The starting design is a 69-residue minibinder set against a DUF6314 domain-containing protein from Rhodobacterales. All structures and outcomes here come from computation, and none has been measured in an experiment.

Target: MSLPRRLSDFEGHWSLTRTILDMQAGQVVQADGHTVLSPTEDGLIYDEEVTLRVPRQAEMKGTRRYLWHAAGEAIAINFDDGRYFHRLALGQAHASDHHDCPPDSYYAVYDFSAWPVWSVRWIVSGPRKSYEMSTEYRLR

Starting binder: MDDYEIEAERNGDEITVYVRRKGSPRVAKARASADDPDRLVLEYLFSDGDLDVPIALFPAVQEASEAAR

Computed backbone of the complex, before any changes:
Amino acid sequence: MSLPRRLSDFEGHWSLTRTILDMQAGQVVQADGHTVLSPTEDGLIYDEEVTLRVPRQAEMKGTRRYLWHAAGEAIAINFDDGRYFHRLALGQAHASDHHDCPPDSYYAVYDFSAWPVWSVRWIVSGPRKSYEMSTEYRLR
Amino acid sequence: MDDYEIEAERNGDEITVYVRRKGSPRVAKARASADDPDRLVLEYLFSDGDLDVPIALFPAVQEASEAAR
């Protein structure tokens, strides 16, 4: 079974598919697009671009940027302004972490059991926010 | 009730739409070309907890972009 063991194993171009179960709105949103993980002096820059399709609405594009850094046997993932977001432990088929920004909570579950196909599921809850976002990545 | 403020700004051929929950210092952004205001690129600092642009607001964000054309 192959597993990612270091930050550089993620470098490259990834296609992605995503499903958002928005429990607040009672909707399912589909998205697809790509992510590029590009090397820098200090790690990788994660750049995502997706097209979001919500029923009965015009399509929207979304982008996200994160900064990925090696942190021992893990990857530290920061927002693009450098603030810490969460940690991705390597060397195992499943990894999880959370990020609390009260009143909201964010839980991530990563699955590397089919590497180099990998996925993350975010479970997000708060007073006015409730969704589950699943993303599957495949090499392009 | 999640009260949000949505404002659009046009600078040349670029439209920027700002989304902020009332009482929050955090701002999510979306951008479009004035030639295609429906094709919004959502740019946001994901989640120090306040702002992904809520899916329920997507129509209002698109409407603000169109109005700023």

The binder's fourth strand pairs with a target strand, with Leu40 and Leu42 making backbone hydrogen bonds to target Lys61 and Thr63. The following loop brings Phe46 against target Phe85 and Tyr106, and Asp48 into a salt bridge with target Arg83. On the binder's helix, Ile55 and Phe58 cover a nonpolar patch around target Val54 and Met60. Each round is compared with the reference, the best design so far.

Round 1 combines Leu42Glu and Gly49Ile. Leu42 rests on target Met60 within the strand pairing, and the Gly49 backbone hydrogen-bonds to target Lys129. Predicted affinity decreases, and the variant cannot be placed reliably. A charge beside methionine or a branched residue in the loop could each be responsible.

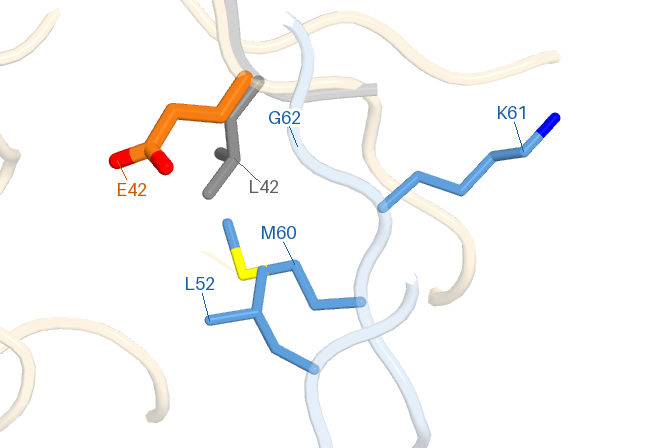
Leu42Glu near target Leu52, Met60, Lys61 and Gly62, with the old side chain gray, the new one orange and target residues blue. The close-ups each come from a single predicted structure, whose polar contacts are dashed; the description keeps to bonds found in a majority of the models.

Round 2 tries Asp2Gln, at a loop position with no lasting target contact. Predicted affinity is essentially unchanged. Gln2 also stays clear of the target, so this charge probably matters little. The starting design remains the reference.

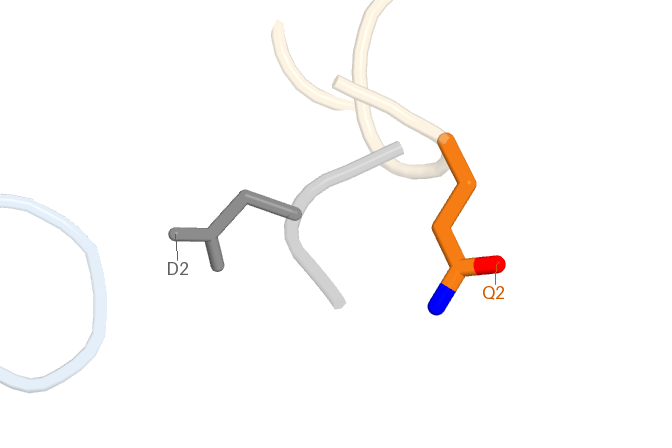
Asp2Gln, with the old binder overlaid on the new pose and no target residue near enough to draw.

Round 3 makes Leu40Asp. Leu40 lies against target Met60 and pairs through its backbone with target Lys61. The variant is a poorer predicted binder, with no dependable pose. Aspartate is short, charged and unfavorable in strands, so it may weaken both the nonpolar contact and the pairing.

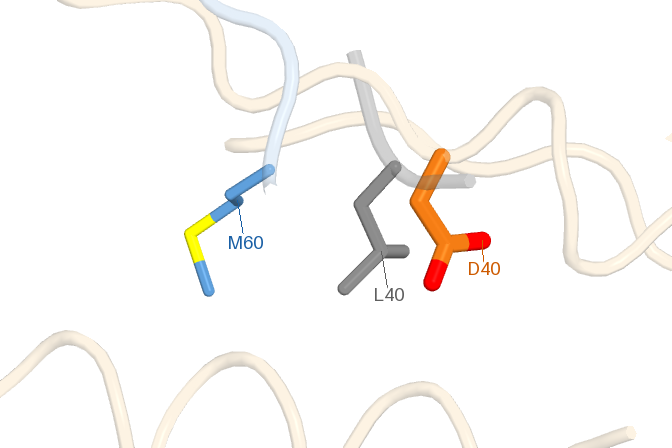
Leu40Asp beside target Met60.

In round 4, Pro59Tyr replaces a helix residue that touches target Gln57. Predicted affinity decreases, and the binder's position becomes uncertain. The compact proline ring may fit here, or shape the helix, in a way tyrosine cannot.

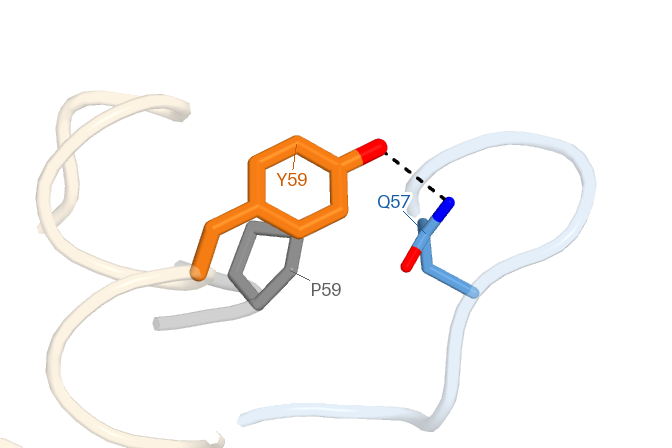
Pro59Tyr beside target Gln57.

Round 5 pairs Phe46Tyr with Pro59Leu. Phe46 meets target Phe85 and Tyr106, while Pro59 meets target Gln57. This is a poorer predicted binder, again without a trustworthy pose. Losing proline may be enough, though a hydroxyl among the target's aromatic rings could also carry a cost.

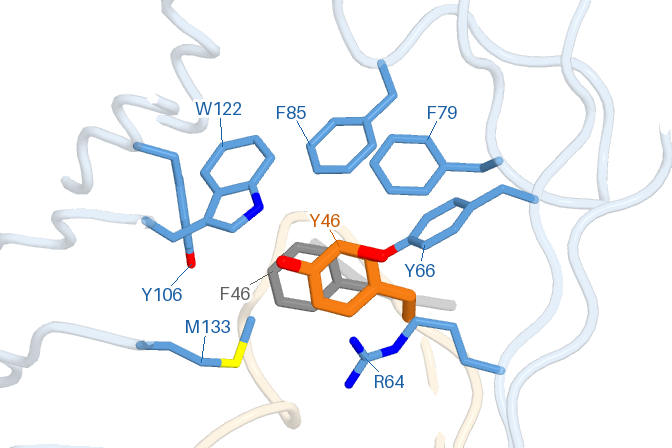
Phe46Tyr among target Arg64, Tyr66, Phe79, Phe85, Tyr106 and Trp122.

Round 6 introduces Leu42Phe and Tyr44Leu. Leu42 contacts target Met60 from the paired strand, and Tyr44 leans on target Arg64. Predicted affinity increases, and both substitutions enter the reference. Phe42 keeps the Met60 contact and the pairing with target Lys61 and Thr63, while Leu44 adds a backbone hydrogen bond to Thr63. Binder Arg39 also no longer sits near the like-charged target Lys61. Longer pairing and a broader nonpolar face against methionine plausibly help, but the two substitutions cannot be credited separately.

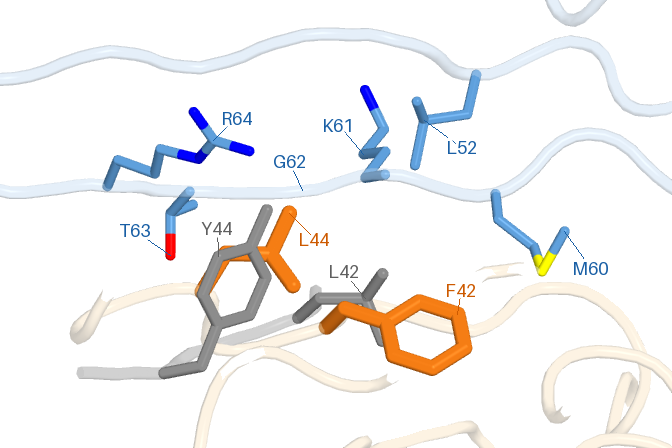
Leu42Phe and Tyr44Leu along target residues Met60 to Arg64, with target Leu52 nearby.

Round 7 tests Pro59Gly, at the contact with target Gln57. The result is a poorer predicted binder whose placement is unresolved. With large and small replacements both faring badly, the likely need is proline's own shape and rigidity.

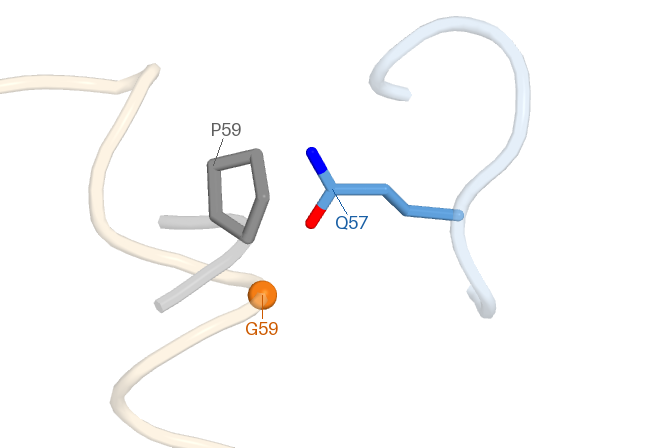
Pro59Gly next to target Gln57.

Round 8 makes Phe46Arg. In the current reference, Phe46 has no persistent target contact. Predicted affinity decreases sharply, and no reliable pose emerges. Lost contacts do not explain this; arginine may disturb the loop or bring unwelcome positive charge toward target Arg83.

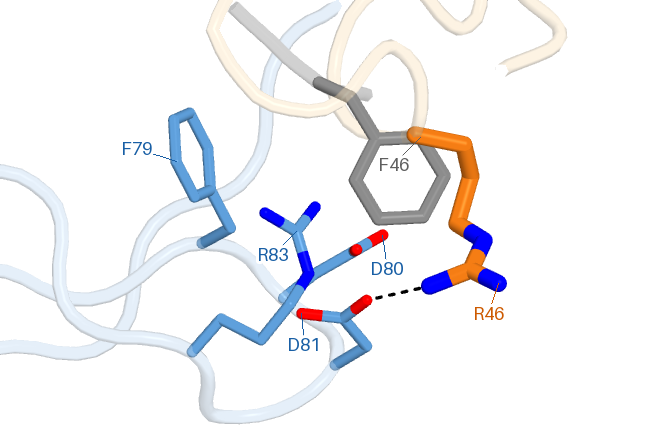
Phe46Arg near target Phe79, Asp80, Asp81 and Arg83.

Round 9 shortens a helix side chain with Gln62Asn, where Gln62 lies against target Gln57. Predicted affinity decreases, leaving the binding arrangement in doubt. Asparagine keeps the amide but has less reach and suits helices less well, either of which could matter.

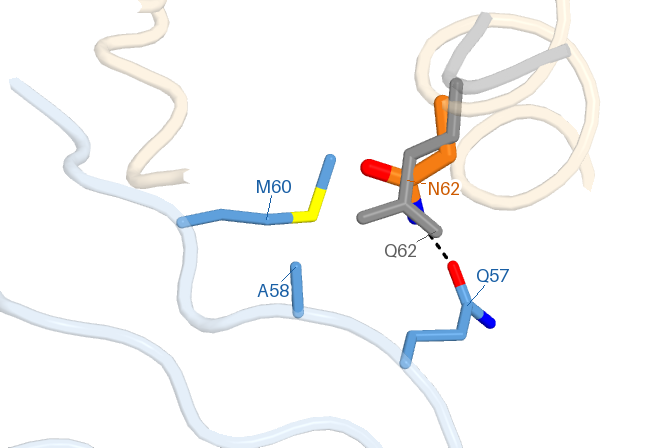
Gln62Asn near target Gln57, Ala58 and Met60.

Round 10 combines Tyr4Ala and Phe42Tyr. Tyr4, on the binder's first strand, contacts target Arg128, and Phe42 covers target Met60. The variant is a much poorer predicted binder and cannot be positioned with confidence. It removes a ring from beside the arginine and adds a hydroxyl in largely nonpolar surroundings, and either might account for the loss.

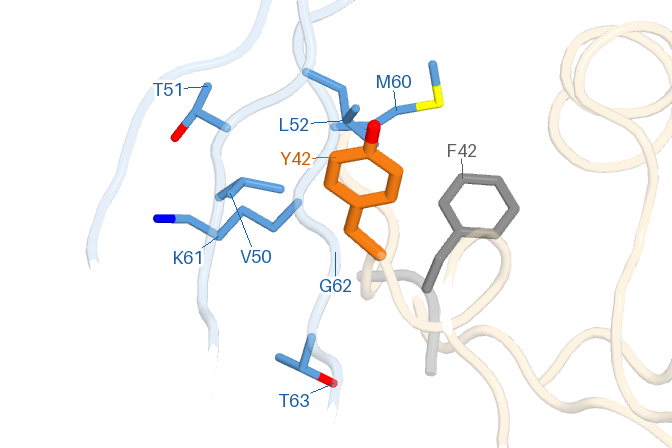
Phe42Tyr overlaid on the earlier pose, near target Val50, Leu52, Met60 and Thr63.

Round 11 tries Ser47Gly, at a loop residue that only grazes target Tyr66 and Phe79. This is a better predicted binder and becomes the reference. The Gly47 backbone hydrogen-bonds to target His99, and Phe46 now contacts target Arg64 and Phe85. Binder Arg39 gains a salt bridge with target Glu59, although Phe58 loses touch with target Val54. Glycine probably lets the loop adopt a shape that sits closer to the target.

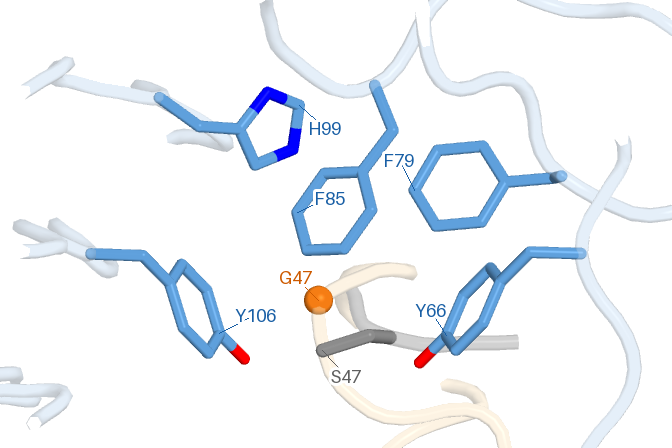
Ser47Gly among target Tyr66, Phe79, Phe85, His99 and Tyr106.

Round 12 brings Asp38Glu and Gln62Arg. Asp38 touches target Ala58, while Gln62 hydrogen-bonds to that residue's backbone and rests against target Gln57. Predicted affinity decreases steeply, with no credible pose. Both replacements are longer and might crowd the same target loop, but their effects cannot be separated.

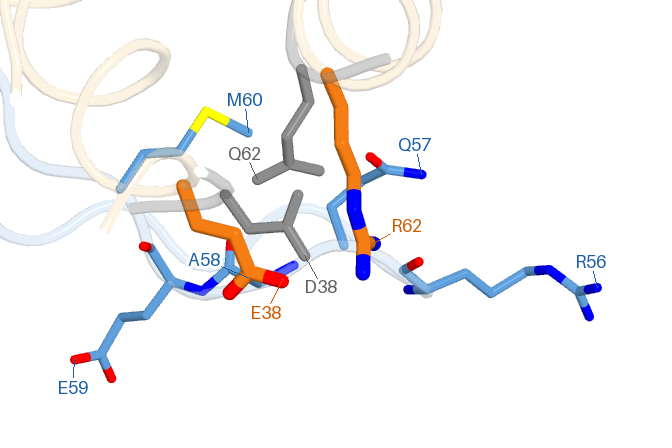
Asp38Glu and Gln62Arg overlaid on the earlier pose, beside target residues Arg56 to Met60.

Round 13 joins Tyr4Pro with Ala56Ser. Tyr4 lies against target Arg128, and Ala56 skims target Asp22 and Ala25. The pair gives a poorer predicted binder. Ser56 remains as peripheral as alanine, but Pro4 makes no lasting contact, and binder Asp3 loses its salt bridge with Arg128. Binder Asp52 also loses side-chain contact with target Lys129, while binder Arg21 approaches that like charge. The weakened hold on Arg128 suggests position 4 as the main cause, without proving it.

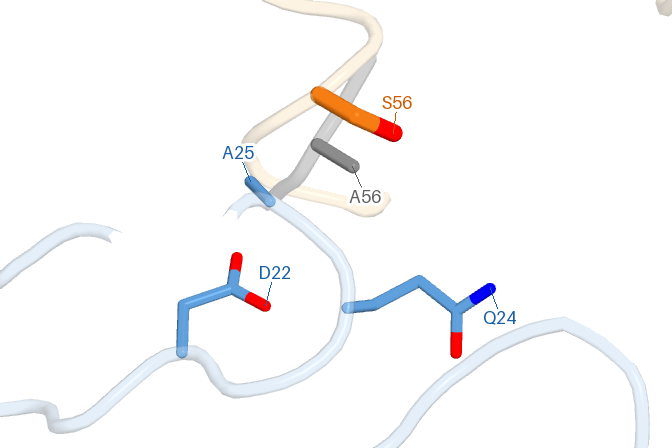
Ala56Ser near target Asp22, Gln24 and Ala25.

Round 14 makes Leu45Gly, at a loop position that has no regular contact with the target. Predicted affinity increases substantially, and the variant becomes the reference. Gly45 makes no steady contact either, but binder Arg21 now lies against target Arg128, and Ile55 against target Val54. These changes hardly explain so large a gain. Added backbone freedom may let the neighboring loop residues settle more comfortably.

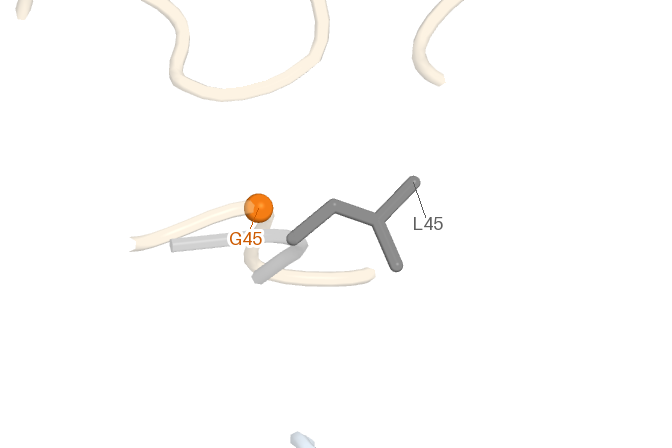
Leu45Gly, with no target residue near enough to draw.

Round 15 tests Arg26Tyr, replacing a loop residue whose positive charge sits near target Arg83. The variant is a poorer predicted binder. Tyr26 removes the like-charge pairing but finds no stable partner. Binder Pro54 gains contact with target Lys129, while Arg21 leaves target Arg128 and Ile55 leaves target Val29. A shift in the binder's seating may outweigh any electrostatic relief.

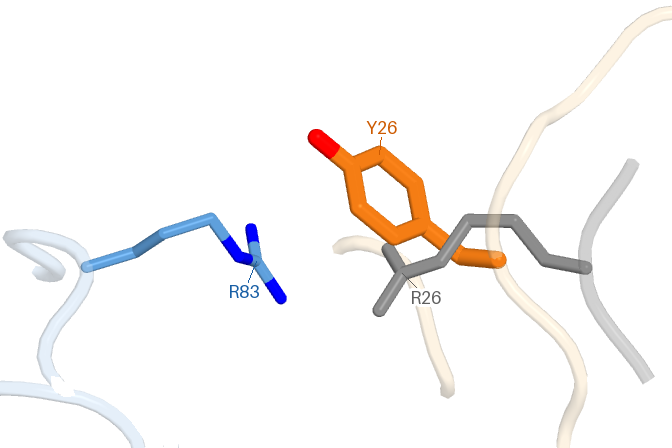
Arg26Tyr near target Arg83.

Round 16 combines Val41Trp and Gln62Leu. Val41 contacts target Lys61 from the paired strand, and Gln62 touches target Gln57 and Met60. Predicted affinity decreases. Trp41 extends to target Glu49 and Thr63 as well as Lys61, and Leu62 keeps both of glutamine's neighbors. Binder Leu44 and Pro54 gain contacts, but Arg21 again leaves target Arg128 and Ile55 leaves target Val29. Tryptophan's bulk or the missing amide may shift the fit, despite the added contacts.

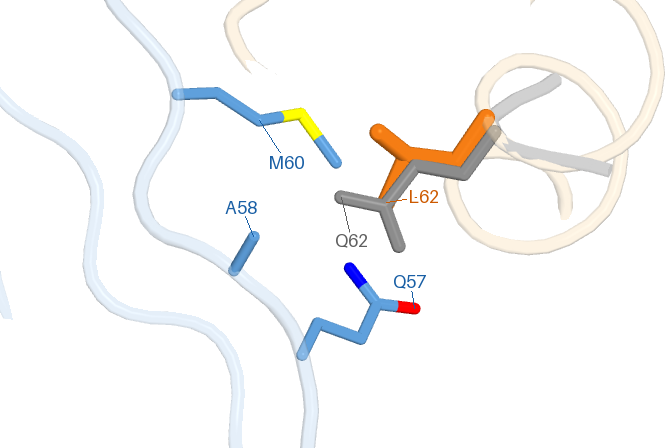
Gln62Leu beside target Gln57, Ala58 and Met60.

Round 17 pairs Gly47Ala with Phe58Leu. Gly47 makes the backbone hydrogen bond to target His99, and Phe58 rests on target Met60. The outcome is a far poorer predicted binder. Ala47 loses that bond and only brushes target Cys101, whereas Leu58 still reaches Met60. Binder Tyr4 and Arg21 both part from target Arg128, with Arg21 instead forming a salt bridge to target Asp104 near the like-charged Lys129. Together with the earlier serine, this suggests that the loop accommodates a side chain poorly at position 47, though the smaller residue at 58 may contribute.

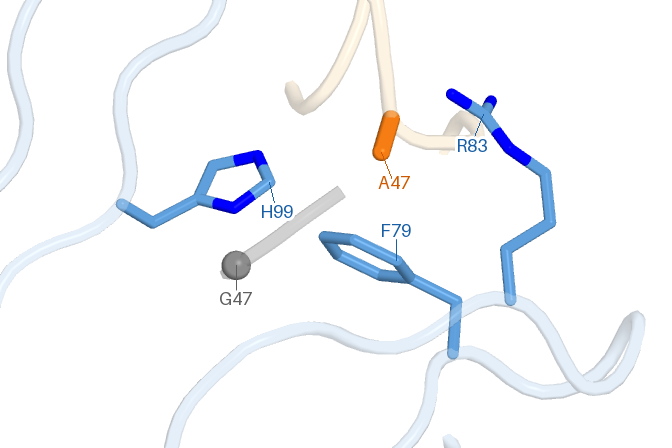
Gly47Ala near target Phe79, Arg83 and His99, with the old binder overlaid on the new pose.

The best design overall comes from round 14 and carries Leu42Phe, Tyr44Leu, Leu45Gly and Ser47Gly. It is a much better predicted binder than the start, and its interface is modelled with confidence.

Final binder: MDDYEIEAERNGDEITVYVRRKGSPRVAKARASADDPDRLVFELGFGDGDLDVPIALFPAVQEASEAAR

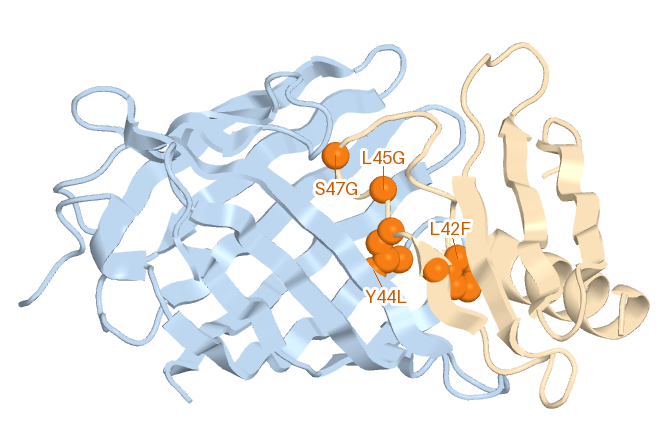
The whole final complex, with the target pale blue, the binder pale orange and the side chains that differ from the start as orange spheres.

For this target, the predictions favor a binder strand paired with target Lys61 and Thr63 through positions 40, 42 and 44. Nonpolar side chains suit this strand, with Phe42 covering target Met60 and Leu44 lying along target Gly62 to Arg64. In the following loop they favor glycine at 45 and 47, flanking a phenylalanine that meets target Arg64, Tyr131 and Met133. Binder Asp48 and Asp52 complement target Arg83 and Lys129, though neither is varied here.

On the helix, the favored design has nonpolar Ile55 against target Ile20, Val29 and Val54, Phe58 against target Met60, and Pro59 and Gln62 beside target Gln57. Binder Asp3 and Tyr4 hold target Arg128 with an opposite charge and an aromatic ring.

The predictions argue against an acid at 40, arginine at 46, replacing Pro59 and shortening Gln62. Evidence from paired substitutions also cautions against polar groups at 42, a side chain at 47 and losing Tyr4. Neither added bulk nor removal of a nearby like charge is enough to guarantee higher predicted affinity.